Editing a minibinder against a helix-turn-helix domain protein

The target is a helix-turn-helix domain protein from Alphaproteobacteria, possibly one domain of a larger chain. Its binding site spans helices, strands and the loops between them.

Target sequence: MGTPARHRVLPPPTARLLSRPEAAAYAGVSPTTFDRMMGDGFMPGPKKVYGRVLWDVRALDAAIDCLPGDGMSTEGVDTVSNDWD

Starting minibinder, 93 residues: SGEVARRVRALLAGFTPEQLRSYVANINEIAEELVRRGASFDDLIGVSGVHWDFHDKYAAAGNKEMASLFSDLIVRFSAKLQEIRARQRRAAQ

Modelled complex:
Amino acid sequence: MGTPARHRVLPPPTARLLSRPEAAAYAGVSPTTFDRMMGDGFMPGPKKVYGRVLWDVRALDAAIDCLPGDGMSTEGVDTVSNDWD
Amino acid sequence: SGEVARRVRALLAGFTPEQLRSYVANINEIAEELVRRGASFDDLIGVSGVHWDFHDKYAAAGNKEMASLFSDLIVRFSAKLQEIRARQRRAAQ
Repeated sequence: MGTPARHRVLPPPTARLLSRPEAAAYAGVSPTTFDRMMGDGFMPGPKKVYGRVLWDVRALDAAIDCLPGDGMSTEGVDTVSNDWD
Repeated sequence: SGEVARRVRALLAGFTPEQLRSYVANINEIAEELVRRGASFDDLIGVSGVHWDFHDKYAAAGNKEMASLFSDLIVRFSAKLQEIRARQRRAAQ
């Protein structure tokens, strides 16, 4: 039993590619907040796949893993930038 | 804030596929012009929402050509928005 601790891998959702509402829900935020996070560079941009606009779950996971733990409130003065879940 | 999105919505409501293709092709310059005229980051998020509203409308109506053009637009605008925001954050430091 000297095996190193297993990395926690979330089970993939039913699809590897998520729509905008699905990607936002996966991240636990509203679609508007998700768009803002994308603009701020905290979430990946979408891909066009056969005419659809989709997000790769692995890219979402990587971005979520890299989110700052407590440093995200750099834009706290103007009102709408604080629409976090 | 909502005025920029309202004006873009009014503009796009009358677009033919040919006009929309031209808008998509020029979206980077259009986004920069919006910023030059004082559009905030929140204004640009609002414009992104307008692009999505039209995409969803045309997809629901079965208009694949228009829905696909709005898909192209959304992907390009998202990338450009990230570029604009990164530049703004650097300038604020």

The site includes target R20, a helical stretch from D35 to D40, the loop from G41 to P46, and a strand-and-loop region from K47 to W55. The binder faces it with helices 3 and 4. All structures and binding effects described here come from computation, not measurement. Each variant is compared with the baseline, the best design up to that point.

1. What does W52->D do in binder helix 3, where the tryptophan rests against target R20, V53 and W55? The edit is predicted to be strongly deleterious and is dropped. No reliable binding pose emerges, probably because a small, charged side chain cannot cover the nonpolar patch beneath the ring.

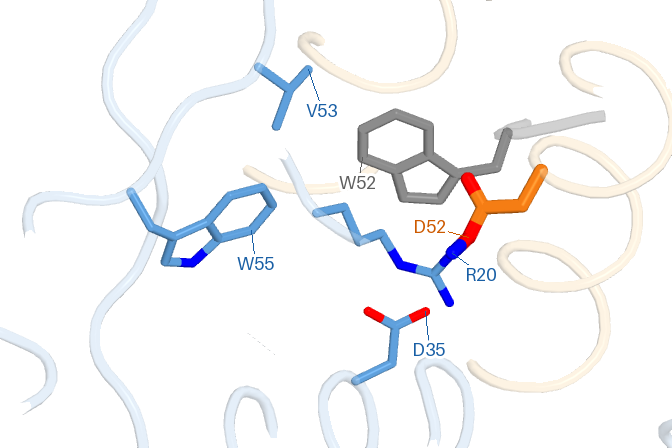
Binder W52->D beside target R20, D35, V53 and W55, with the old side chain gray, the new one orange and target residues blue. The close-ups each come from a single predicted structure, whose polar contacts are dashed; some don't hold up in repeat predictions, and the text doesn't count them.

2. How do N28->D and S68->D fare together, when binder N28 in helix 2 has no stable target contact and S68 in helix 4 hydrogen-bonds to target K48? The pair outperforms in silico and becomes the baseline. D28 stays off the interface and D68 forms a salt bridge with K48, while binder Q82 loses its packing against target M38 and its hydrogen bond to the M43 backbone. Charge pairing may help, but neither edit can be credited alone.

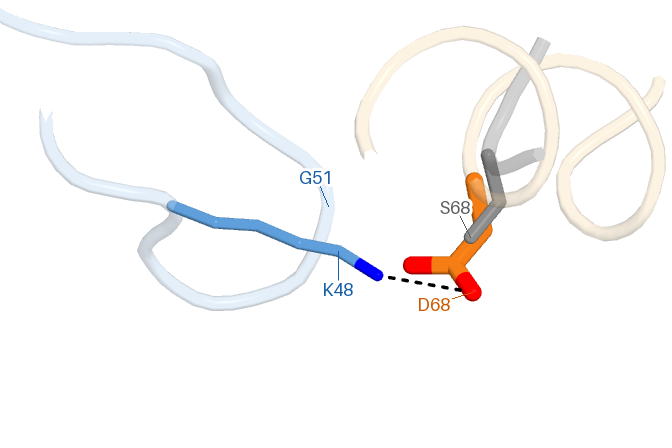
Binder S68->D beside target K48 and G51.

3. What follows from F41->W with I45->V in helix 3, where F41 lies against target R36 and G39, and I45 against target D35? This variant underperforms badly in silico and is discarded. It has no dependable pose. A larger ring may crowd the target helix, though the two edits are not separated here.

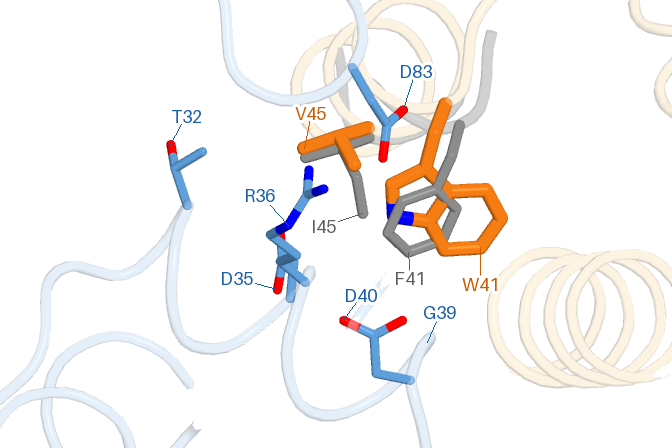
Binder F41->W and I45->V, overlaid on the earlier pose, near target T32, D35, R36, G39 and D40.

4. How does F41->I combine with L81->I, given that F41 meets target R36 and G39, while L81 in helix 4 only grazes G39? The prediction is strongly deleterious, and the baseline stands. The modelled complex is uncertain. Isoleucine branches close to the backbone and could fit poorly at either helical position.

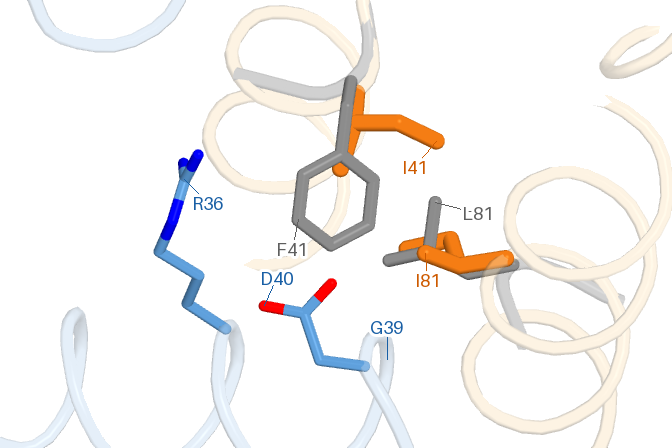
Binder F41->I and L81->I, overlaid on the earlier pose, near target R36, G39 and D40.

5. What if F41->I, at the same R36 and G39 contact, comes with S71->F, whose helix 4 serine touches target K48 and hydrogen-bonds to the target G51 backbone? The pair underperforms by a wide margin in silico and is set aside. No convincing pose is found. Phenylalanine cannot make the serine's hydrogen bond, but losing the ring at position 41 could also be responsible.

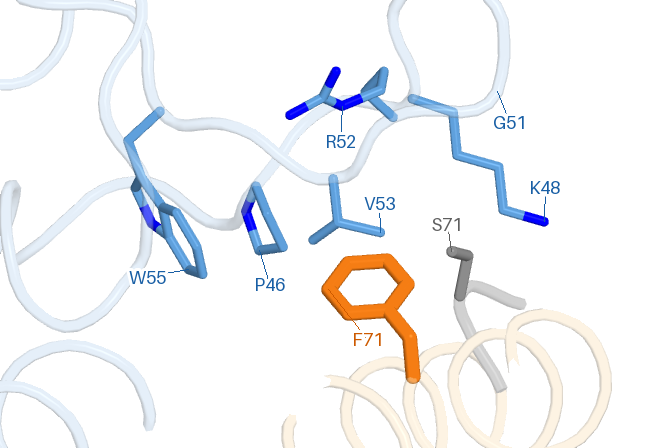
Binder S71->F among target P46, K48, G51, R52, V53 and W55.

6. What is the effect of I45->Y alone, at the binder's contact with target D35? It is predicted to be highly deleterious, so isoleucine stays. The binder no longer docks reliably, which suggests too little room for a long aromatic side chain against this target helix.

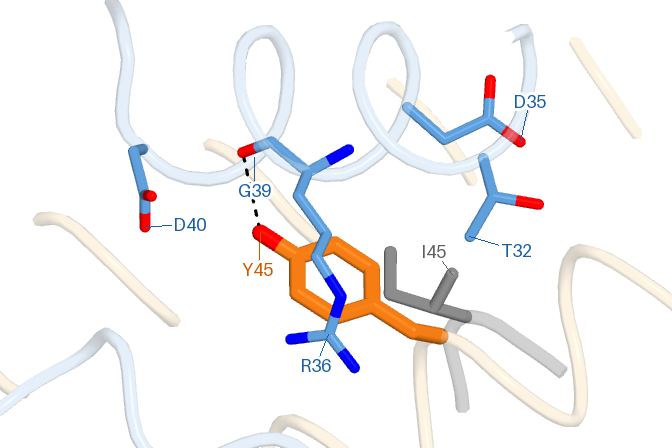
Binder I45->Y near target T32, D35, R36, G39 and D40.

7. What happens with Q82->R in helix 4, where glutamine hydrogen-bonds to the target M38 backbone and leans on G39? The edit is predicted to be beneficial and is carried forward. Arginine trades those contacts for a hydrogen bond to the target M43 backbone, and binder R85 stops packing against target D40. Arginine's reach may suit the loop's carbonyls, but this exchange does not clearly explain the gain.

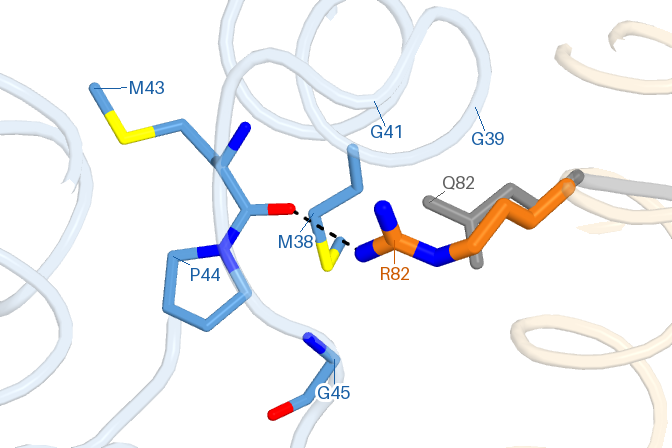
Binder Q82->R beside target M38, G39, G41, M43, P44 and G45.

8. How does S48->Y fare in helix 3, where the serine just brushes target D35? It greatly outperforms in silico and joins the baseline. Tyrosine packs against target D35 and M38. Binder S78 and R82 also gain contact with M38, and L81 with target G39, although F41 loses target R36. The ring probably fills an empty space and helps both binder helices settle around the methionine.

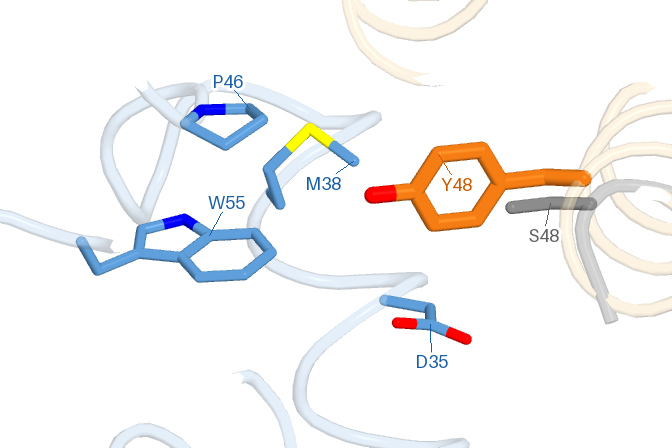
Binder S48->Y among target D35, M38, P46 and W55.

9. What does W52->F change at the patch formed by target R20, V53 and W55? The edit is predicted to be neutral, and tryptophan is retained. Phenylalanine touches the same residues, suggesting that a smaller aromatic ring suffices. Binder H55, D68 and S71 gain contacts with target G51, while S71 loses its hydrogen bond there, and binder V75 and L81 lose target V53 and G39, respectively.

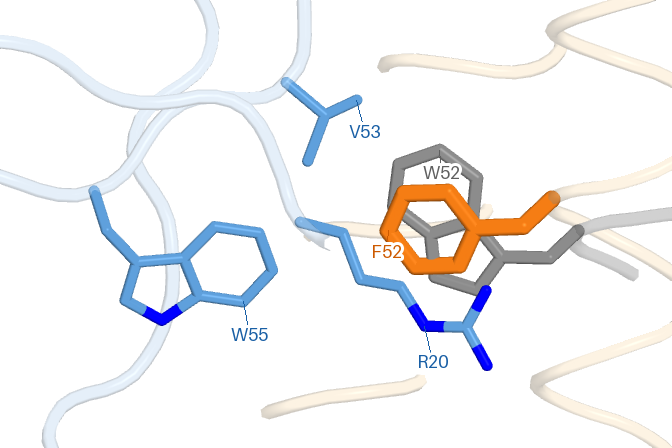
Binder W52->F against target R20, V53 and W55.

10. What comes of Y48->K, replacing the binder ring that lies on target D35 and M38? Lysine underperforms severely in silico and is rejected. It still touches D35 and forms a salt bridge with it, but loses M38. Binder I74, V75 and S78 also lose their packing against target V53, K48 and M38, respectively. A charge pair apparently cannot replace the ring's broad surface.

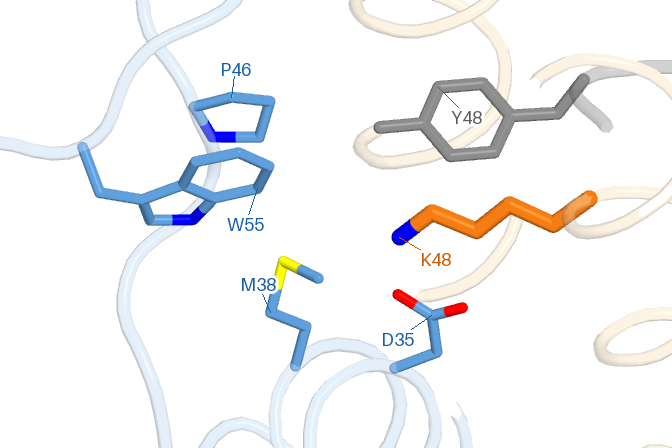
Binder Y48->K among target D35, M38, P46 and W55.

11. What does the reversal D68->S do, given the aspartate's salt bridge with target K48? The computed effect is neutral, and D68 remains. Serine hydrogen-bonds to the same lysine, so either polar partner seems adequate. This leaves the source of variant 2's gain unresolved.

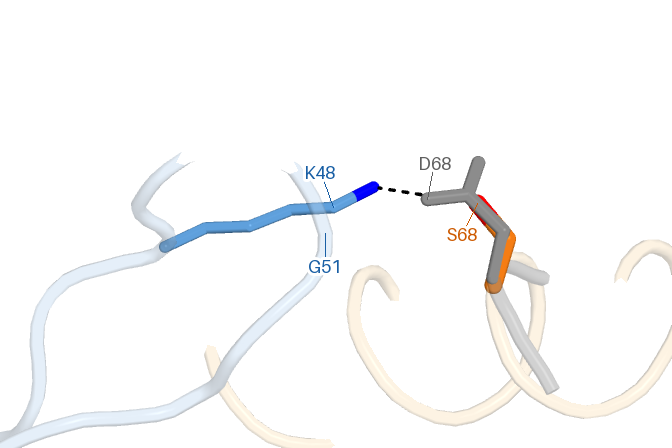
Binder D68->S beside target K48 and G51.

12. How does the binder respond to F70->Y, at a helix 4 position with no lasting target contact? The variant matches the baseline in silico and is not adopted. Binder R82 picks up contact with target P44, but the tyrosine stays off the interface, probably leaving its hydroxyl little to contribute.

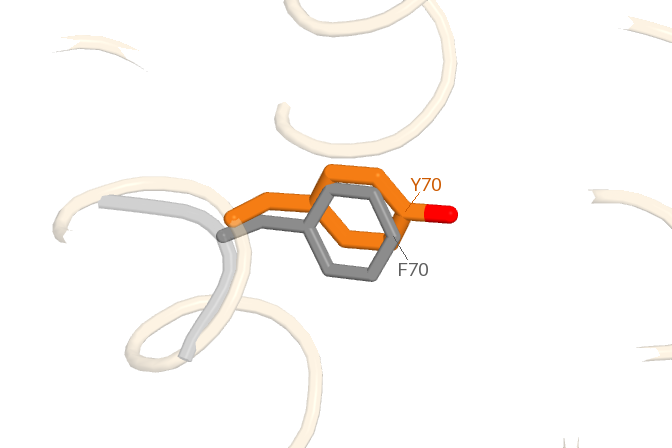
Binder F70->Y, with no target residue near enough to draw.

13. What about N26->R in helix 2, where the asparagine makes no consistent contact with the target? It is predicted to be neutral, so N26 stays. Binder R82 again gains target P44, while the new arginine finds no partner, presumably because it lies away from the site.

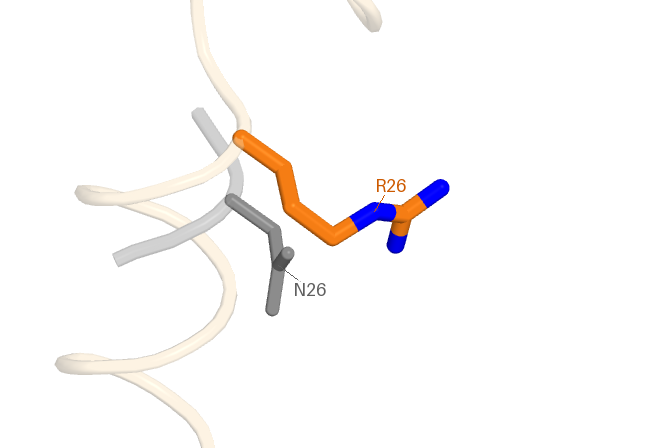
Binder N26->R, with no target residue within drawing range.

14. What results from the reversal R82->Q, now that arginine hydrogen-bonds to the target M38 and M43 backbones and packs against M38 and G39? The two perform about equally in silico, and R82 is kept. Glutamine preserves all of this except the G39 packing. With Y48 present, either hydrogen-bond donor appears to serve, so arginine's earlier advantage may depend on its surroundings.

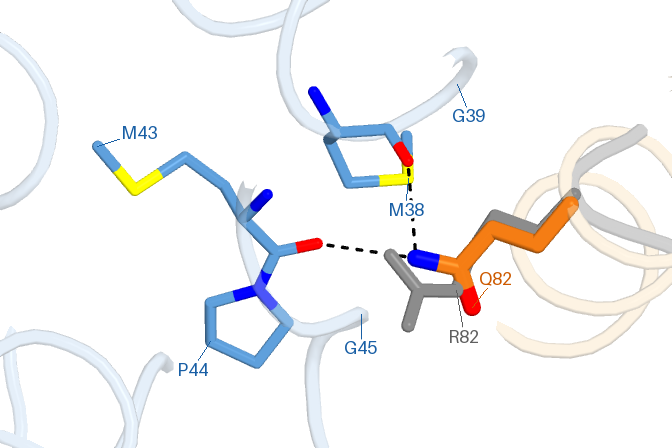
Binder R82->Q near target M38, G39, M43, P44 and G45, with the old binder overlaid on the new pose.

15. What does R89->N do near the end of helix 4, where arginine forms a salt bridge with target D40? The prediction is neutral, leaving the baseline as it is. Asparagine makes no stable target contact. Binder R85 also pairs with D40, which may make the lost bridge dispensable.

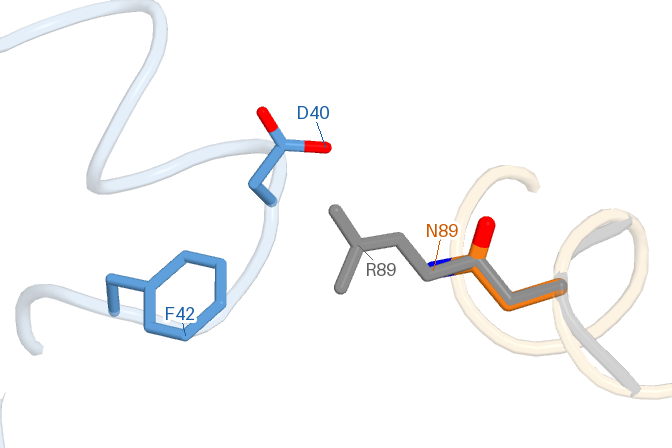
Binder R89->N near target D40 and F42.

16. How does I45->V fare by itself, with the isoleucine now touching target D35 and R36? It is predicted to be neutral, and I45 stays. Valine keeps the same contacts, so a compact branched side chain seems sufficient. This points toward F41->W as the problem in variant 3, although the baseline has since changed.

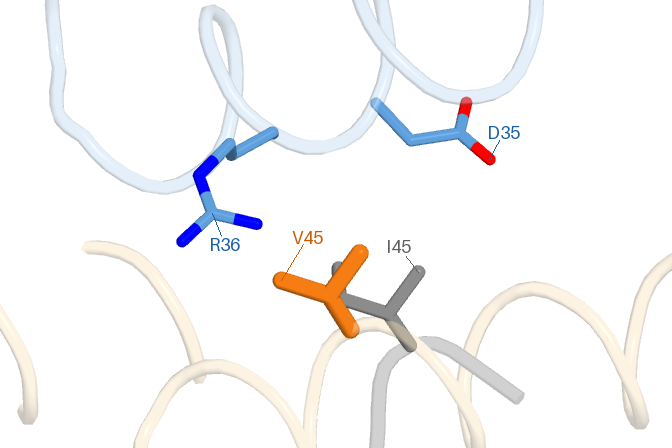
Binder I45->V against target D35 and R36.

The best design overall is variant 8, which carries N28->D, S48->Y, S68->D and Q82->R. It far outperforms the starting design in silico, and its interface is predicted with confidence.

Final sequence: SGEVARRVRALLAGFTPEQLRSYVANIDEIAEELVRRGASFDDLIGVYGVHWDFHDKYAAAGNKEMADLFSDLIVRFSAKLREIRARQRRAAQ

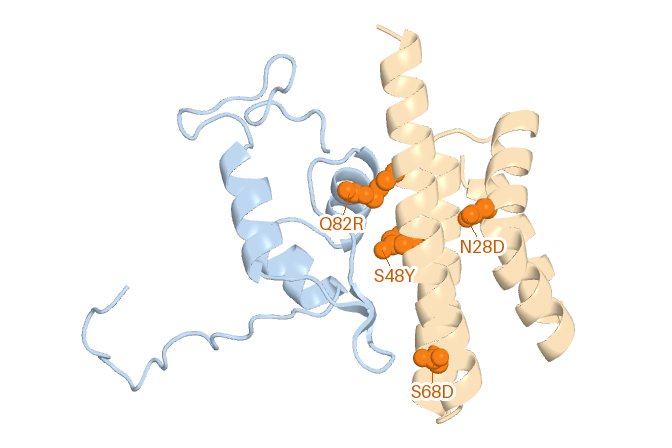
The final complex, with the target pale blue, the binder pale orange and side chains that differ from the start shown as orange spheres.

Against this target, the predictions favor aromatic packing from binder helix 3. Tyrosine at position 48, covering target D35 and M38, gives the largest predicted gain, and either tryptophan or phenylalanine at 52 suits target R20, V53 and W55. Binder position 45 accepts isoleucine or valine. F41 is best retained, since every variant altering it underperforms heavily in silico, though always alongside another edit.

On helix 4, the predictions favor keeping polar partners for the target: aspartate or serine at 68 for target K48, and arginine or glutamine at 82 for the target M38 and M43 backbones. Binder S71, D72, I74, V75, S78, L81 and R85 also line the modelled interface, as does D42 in helix 3, but none is edited alone. The edits at binder positions 26, 70 and 89 make little predicted difference. The changes to avoid are a bulky ring at 45 and charged replacements for the rings at 48 and 52, even when a salt bridge forms.